# Nanobody mutations against CcmA

The target is the cytochrome c biogenesis ATP-binding export protein CcmA from *Sodalis glossinidius*.

Target sequence: MAIHNLACVRDERQLFSGLNEEFAPGDGVQIEGSNGAGKTLLLRILAGLTPPDAGEIRWRQRPLRQCRSDYYRELVYIGHRAAIKPVLTPRENLTFYQGITGLRNDYAIYRALEQVGLLGYEDVRAAGLSAGQQQRIALARLWLTSASLWILDEPLTAIDHQGAQALVRLFEQHCATGGMVIMTTHQPLPASRYRMRKVALRMAEATSCFG

Starting nanobody, numbered sequentially along its chain: EVQLVESGGGVVQPGGSLRLSCAASGFTFSKHDMHWVRQAPGKGPEWVSSITAKNGKTLYADSVKGRFTISRDNSKNTLYLQMNSLRPEDTALYYCARTPEDPFRLPNLHDFIDYSSQGTLVTVSS

Structure prediction before any mutation:
């Protein structure tokens, strides 16, 4: 993935500009910056959910606009809010996701729910679960996906220490096989990965609003 | 070394029953989740059933729920599949498989199985 001169403006403020980065297979990337620096918005732009105000993104040396369906097949985006169906149970949500990816395996779903601490809740409607538990249903997708690129907004916030350790081990395994993780976090990672790159996101100059 | 040897396949009429057995050796059977997988002629592998080591939880594909029963006997290192109300679409090569002790990583059938048996043919026809 290559990012060329990426910029974003919100509420007449330039949140960031001139962002240039290259991410390779096997890279774990942590986006850093102060509150209001546009970290969540950067992740949404990388996920193709929001267009940038300037610059471009390339996936495997192709402009993202020319390979959107290929890109979306290789992408898992887990944002700040859980993208789950509240009327469905955890098992049914993950079965629905598995059906989209062409795999059906209730054993894999059982093990994914175990990793995020949701055993015992498999058949409880997600609407009856806490926001944190609903977010953990979304995180369980990471054990079920074959997507090579993971873009994760604060993935450690909704899980306990054991779940965080399991998630970090999953990140290490994913990157070791040529996968890529781009994430934000306010918490230290439980285990250090020697390949975790940090990208600092700084607020842009306020003079851009006269443009 | 790790060995999984299955038996009990054969020819049966629609509505009939068969019991498959899988004898395990060369590892601590009681510590591994165990599975049955089938492959119909000209098709890819299909997960059928699983039984966990920790609490004996059983899981079934929708196509076999209510007809098939997985069980294990840790004292005999043996996995079983009782197949009732057999249908022509159940015709396949059936094999048993083991999950490694390490946490599984990806959801594909091959990602959670490290050893499998050679298979026993089940044919459902008149």

All structures and binding outcomes here are computed predictions, not measurements.

## 1. Asp33 to Trp

Relative to the starting design, Asp33 to Trp is predicted to bind far worse. The binder's Asp33 lies against target Tyr107, hydrogen bonds to it and forms a salt bridge with target Arg111. The candidate cannot be placed reliably on CcmA, so lost charge and added bulk are only plausible causes. Asp33 stays.

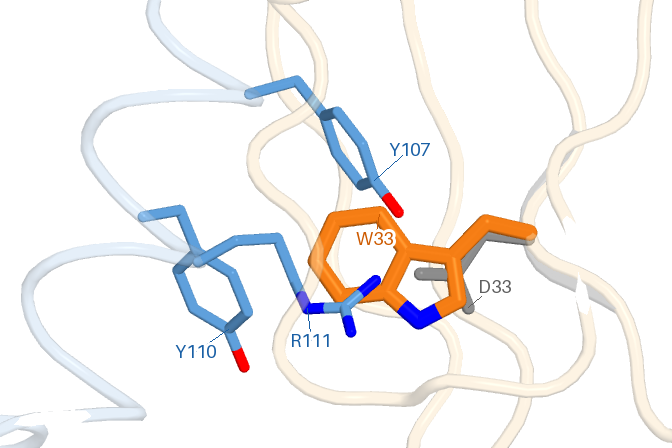
Asp33 to Trp laid onto the earlier pose, with the old side chain gray, the new one orange and target Tyr107, Tyr110 and Arg111 blue. Here and below, any dashes link polar atoms that lie close in one sampled model; a bond that most other predictions lack is treated as absent in the text.

## 2. Leu59 to Tyr and Leu106 to Pro

Introducing Leu59 to Tyr and Leu106 to Pro lowers predicted affinity. Tyr59 keeps leucine's contacts with target Tyr107 and Tyr110 and adds Asp106, while Pro106 loses a faint contact with target Trp143. Binder Lys57 and Phe112 also lose their packing. Either mutation could be responsible, and neither is kept.

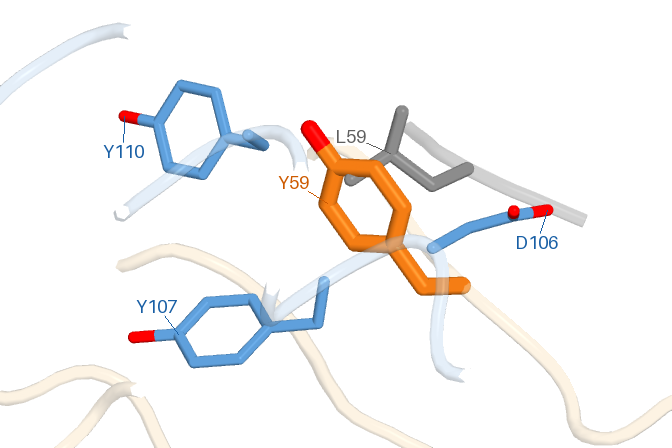
Leu59 to Tyr beside target Asp106, Tyr107 and Tyr110.

## 3. Thr52 to Ile and Pro107 to Val

With Thr52 to Ile and Pro107 to Val, computed affinity increases. Position 52 now touches target Tyr107 as well as Tyr110, and Val107 reaches target Leu144 as well as Thr145. Binder Pro103 and Leu106 also gain contacts. Broader nonpolar packing may explain the joint effect, and both mutations carry forward.

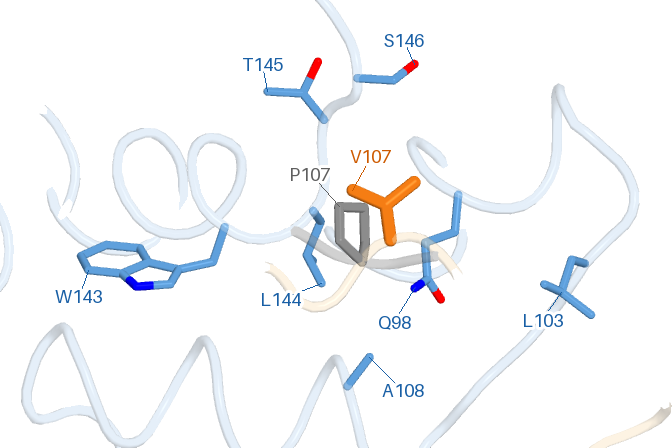
Pro107 to Val near target Trp143, Leu144, Thr145 and Ser146.

## 4. His35 to Val

For His35 to Val, modelled binding worsens. Histidine rests against target Tyr107, which the shorter valine apparently cannot reach. Hydrogen bonds from binder Thr99 to target Tyr107 and from binder Arg105 to target His174 also disappear. His35 stays.

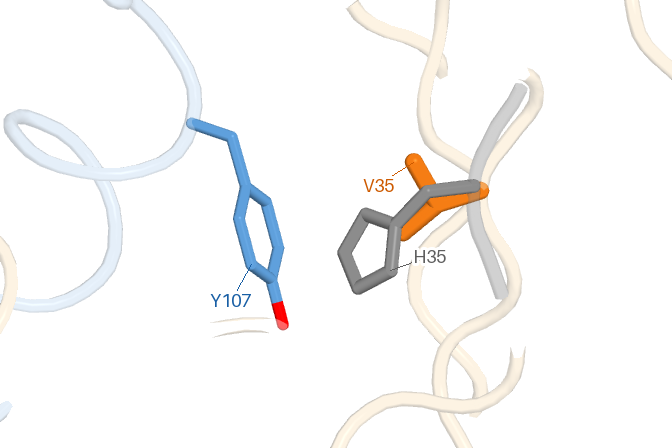
His35 to Val beside target Tyr107.

## 5. His35 to Ile and Phe104 to Ser

The candidate with His35 to Ile and Phe104 to Ser is expected to bind more weakly than the best design so far. Ile35 still touches target Tyr107. Ser104 hydrogen bonds to target Gln173 and, through backbone, to Trp143, but gives up phenylalanine's packing against target Leu170 and His174. The polar gains may not repay that loss, although Ile35 could also contribute. Neither mutation is kept.

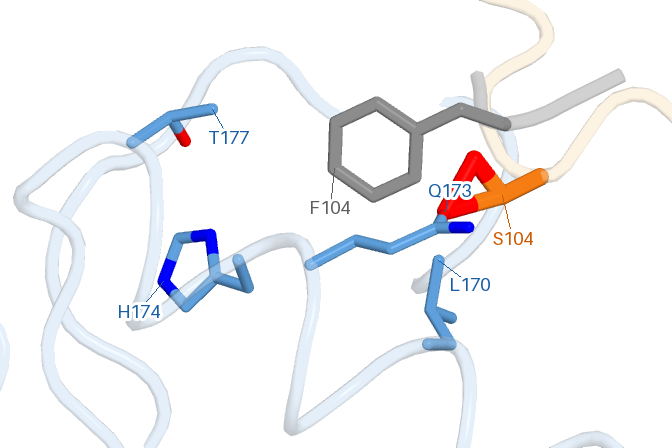
Phe104 to Ser near target Leu170, Gln173, His174 and Thr177.

## 6. Ser50 to Gln and Phe104 to Thr

Ser50 to Gln with Phe104 to Thr is a large predicted regression. Beforehand, Ser50 sits against target Tyr107, and Phe104 against target Leu170, Gln173 and His174. Glutamine may crowd the first site and threonine underfill the second, but the new complex is too uncertain to tell. Both are dropped.

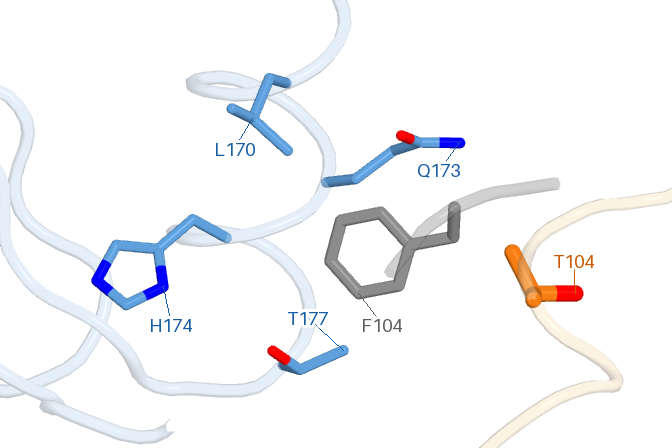
Phe104 to Thr laid onto the earlier pose, near target Leu170, Gln173 and His174.

## 7. Phe104 to Leu

Relative to the best design so far, Phe104 to Leu is predicted to bind about the same. Leucine keeps contact with target Gln173 but loses Leu170 and His174, while binder Arg105 gains packing against Gln173. An aromatic ring therefore seems unnecessary here, though Phe104 is retained.

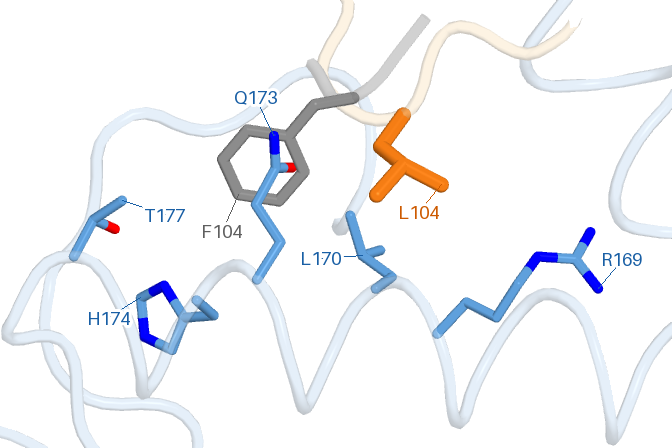
Phe104 to Leu near target Leu170, Gln173 and His174.

## 8. Leu109 to Glu

Introducing Leu109 to Glu leaves predicted affinity about level. Leucine only grazes target Asn105, and glutamate finds no steady partner. Binder Lys65 loses its salt bridge to target Asp106, and binder Arg105 its hydrogen bond to target His174, suggesting that neither link is essential. The mutation is not adopted.

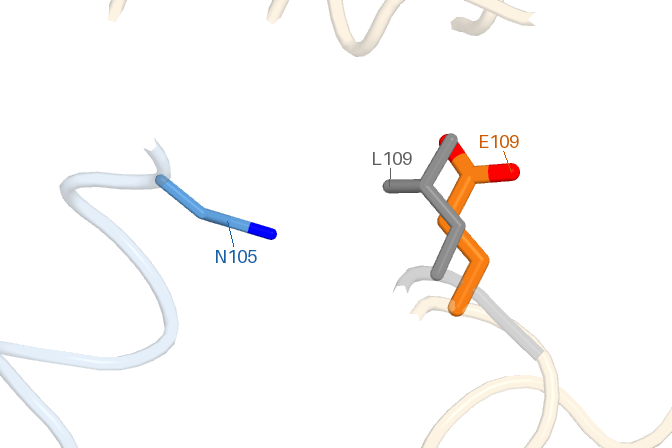
Leu109 to Glu beside target Asn105.

## 9. Leu106 to Phe

With Leu106 to Phe, computed affinity increases. Both residues contact target Ala108, Arg111 and Trp143 and share a backbone-to-backbone hydrogen bond with Trp143. Phenylalanine exchanges a contact with target Ala112 for one with Tyr107, so its larger, flat ring plausibly fills the space between the target's aromatic residues better. Phe106 carries forward.

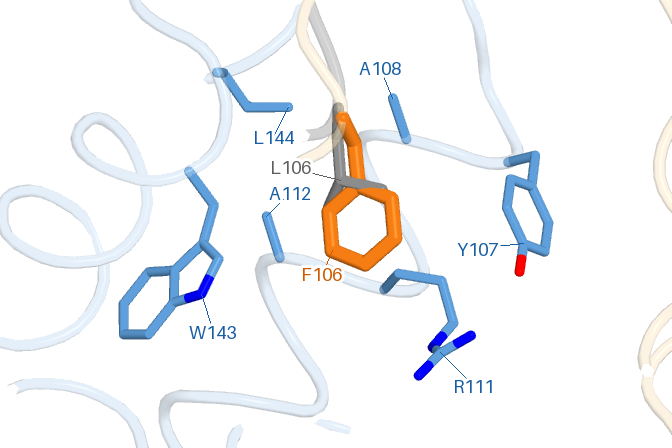
Leu106 to Phe among target Tyr107, Ala108, Arg111 and Trp143.

## 10. Phe104 to Met and Phe106 to Asn

For Phe104 to Met with Phe106 to Asn, modelled binding worsens. Met104 leaves target Leu170 and Gln173 and only brushes Trp143. Asn106 preserves the backbone hydrogen bond but packs against target Ala108 alone. Reduced nonpolar contact at either position could explain the decline, and both phenylalanines stay.

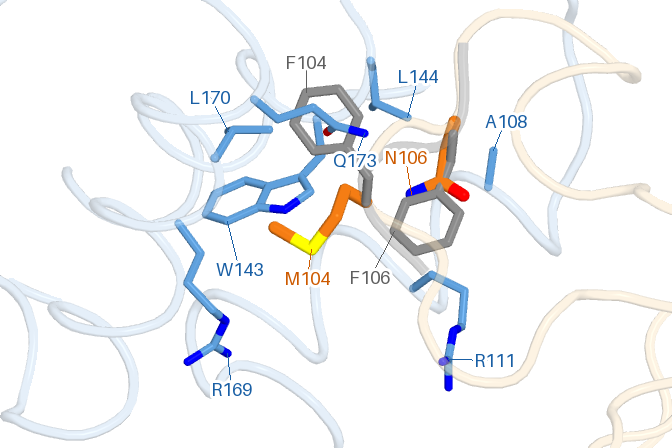
Phe104 to Met and Phe106 to Asn near target Ala108, Trp143, Leu170 and Gln173.

## 11. Thr99 to Tyr and Arg105 to Leu

The candidate with Thr99 to Tyr and Arg105 to Leu is expected to bind much more weakly than the best design so far. Tyr99 touches target Tyr107 but hydrogen bonds to target Asn105 instead. Leu105 settles against target Arg111, Ala112 and Trp143, whereas arginine makes only faint contacts. Meanwhile, binder Phe106 loses its packing with target Tyr107, Ala108 and Trp143, suggesting that the new contacts displace more valuable ones. Neither mutation is kept.

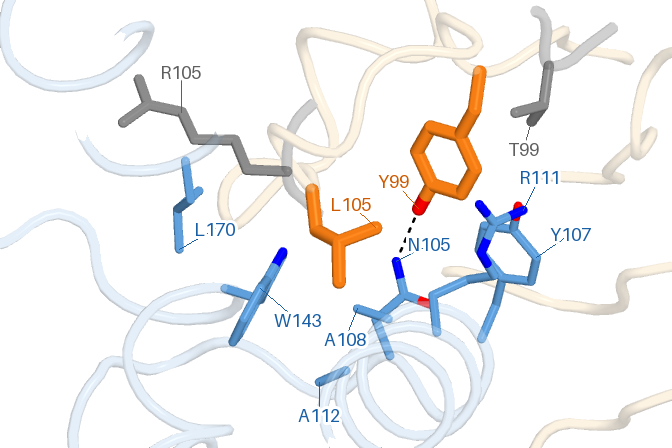
Thr99 to Tyr and Arg105 to Leu near target Asn105, Tyr107, Arg111 and Trp143.

## 12. Asp33 to Ser and Thr99 to Asn

Asp33 to Ser with Thr99 to Asn is a large predicted step back. Both original residues hydrogen bond to target Tyr107, which their replacements scarcely touch. The salt bridge to target Arg111 also goes, as does binder Phe106's contact with Tyr107. Polarity alone seems insufficient without suitable geometry or charge. Both mutations are dropped.

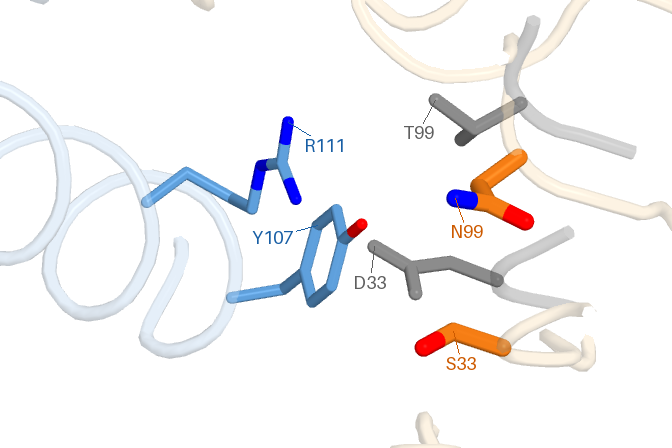
Asp33 to Ser and Thr99 to Asn beside target Tyr107 and Arg111.

## 13. Arg105 to Pro and Val107 to Leu

Relative to the best design so far, Arg105 to Pro with Val107 to Leu is predicted to bind far worse. Binder position 105 remains marginal at the interface. Leu107 keeps target Thr145 but loses Leu144 and Ser146, and binder Phe106 no longer packs against target Trp143. Proline's rigidity or leucine's length may distort the binder's loop. Neither is kept.

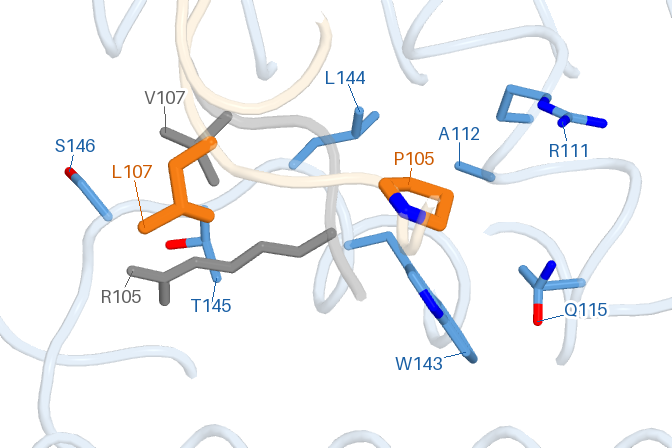
Arg105 to Pro and Val107 to Leu near target Trp143, Leu144, Thr145 and Ser146.

## 14. Phe112 to Tyr

Introducing Phe112 to Tyr roughly maintains predicted affinity. The ring still lies against target Tyr107 and gains a hydrogen bond to target Asn105. That bond may only offset the cost of separating polar groups from water. The best design so far is unchanged.

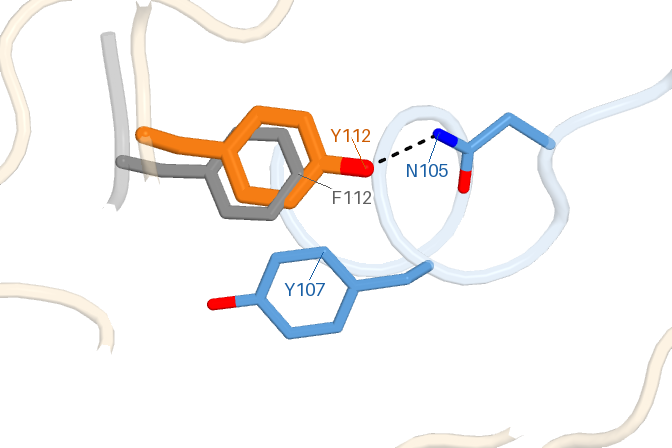
Phe112 to Tyr beside target Asn105 and Tyr107.

## 15. Phe104 to Ile and Phe112 to Tyr

With Phe104 to Ile and Phe112 to Tyr, computed affinity increases. Ile104 preserves packing against target Leu170 and Gln173 and adds a backbone hydrogen bond to Trp143. Tyr112 again bonds to target Asn105. Since Tyr112 alone is neutral, the gain points to Ile104, by itself or in combination, perhaps because its branched shape seats the loop better. Both carry forward.

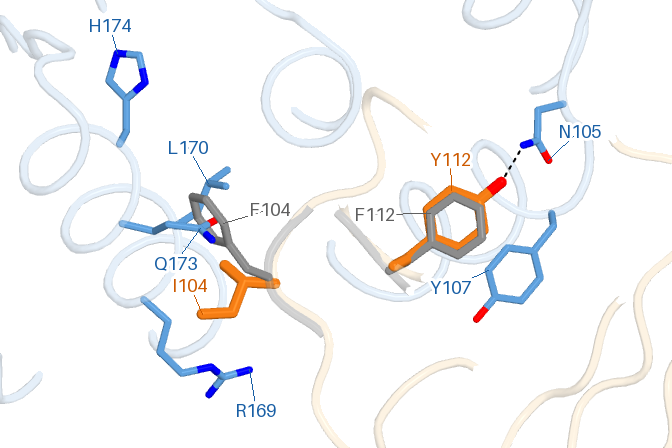
Phe104 to Ile and Phe112 to Tyr near target Asn105, Tyr107, Leu170 and Gln173.

## 16. Pro100 to Ala and Pro103 to Ala

For Pro100 to Ala with Pro103 to Ala, modelled binding holds about steady. Position 100 has no stable target contact either way, while Ala103 only skims target Arg111, where proline packs. Binder Ile104 loses its bond to target Trp143, and binder Phe106 its contact with target Tyr107. The contacts do not explain this tolerance, which cautions against crediting earlier gains to either link alone. The prolines stay.

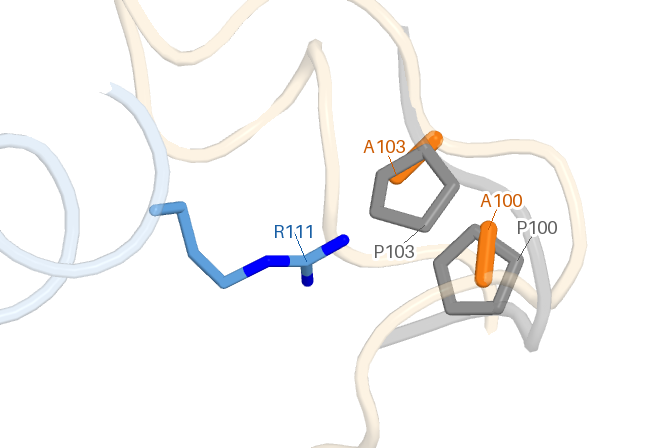
Pro100 to Ala and Pro103 to Ala with target Arg111.

## 17. Phe106 to Met

The Phe106 to Met candidate is expected to bind more weakly than the best design so far. Methionine keeps the backbone hydrogen bond and touches target Ala108 and Arg111, but loses packing against Tyr107 and Trp143. Binder Ile104 also loses its hydrogen bond. A flexible chain apparently fills this site less well than a ring, so Phe106 stays.

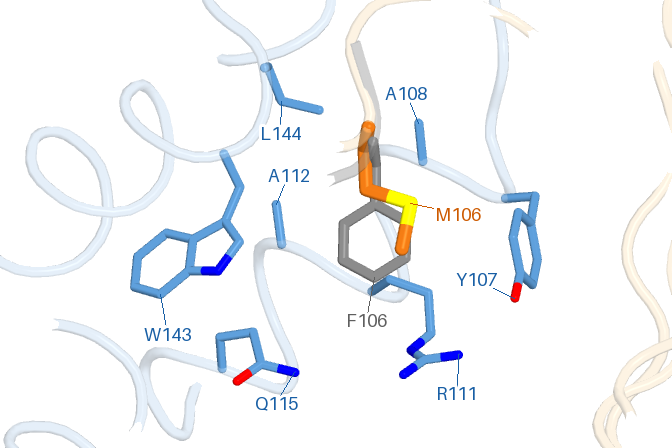
Phe106 to Met among target Tyr107, Ala108, Arg111 and Trp143.

## What the predictions favor

Candidate 15 is the best overall and is predicted to bind far better than the start. It carries Thr52 to Ile, Phe104 to Ile, Leu106 to Phe, Pro107 to Val and Phe112 to Tyr.

Final sequence: EVQLVESGGGVVQPGGSLRLSCAASGFTFSKHDMHWVRQAPGKGPEWVSSIIAKNGKTLYADSVKGRFTISRDNSKNTLYLQMNSLRPEDTALYYCARTPEDPIRFVNLHDYIDYSSQGTLVTVSS

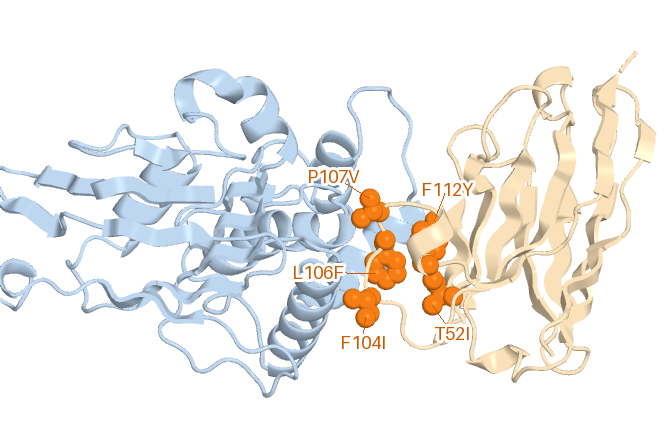
The final complex, with the target pale blue, the binder pale orange and side chains that differ from the start as orange spheres.

The predictions favor a binder that surrounds target Tyr107. They support aspartate at binder position 33, which also pairs with target Arg111, and histidine at 35, with either phenylalanine or tyrosine at 112. Small Ser50, nonpolar Ile52 and Leu59, and polar Thr99 also appear suitable, although each is tested only in paired mutations.

Along the binder's long loop, the predictions favor an aromatic ring at 106 against target Trp143, compact valine at 107 against target Leu144 to Ser146, and a nonpolar side chain at 104 against target Leu170 and Gln173, preferably isoleucine accompanied by Tyr112. Binder positions 100, 103 and 109 tolerate the substitutions tried. The changes to avoid are those that remove the acid at 33, crowd or uncover target Tyr107, or add contacts at the expense of binder Phe106's packing.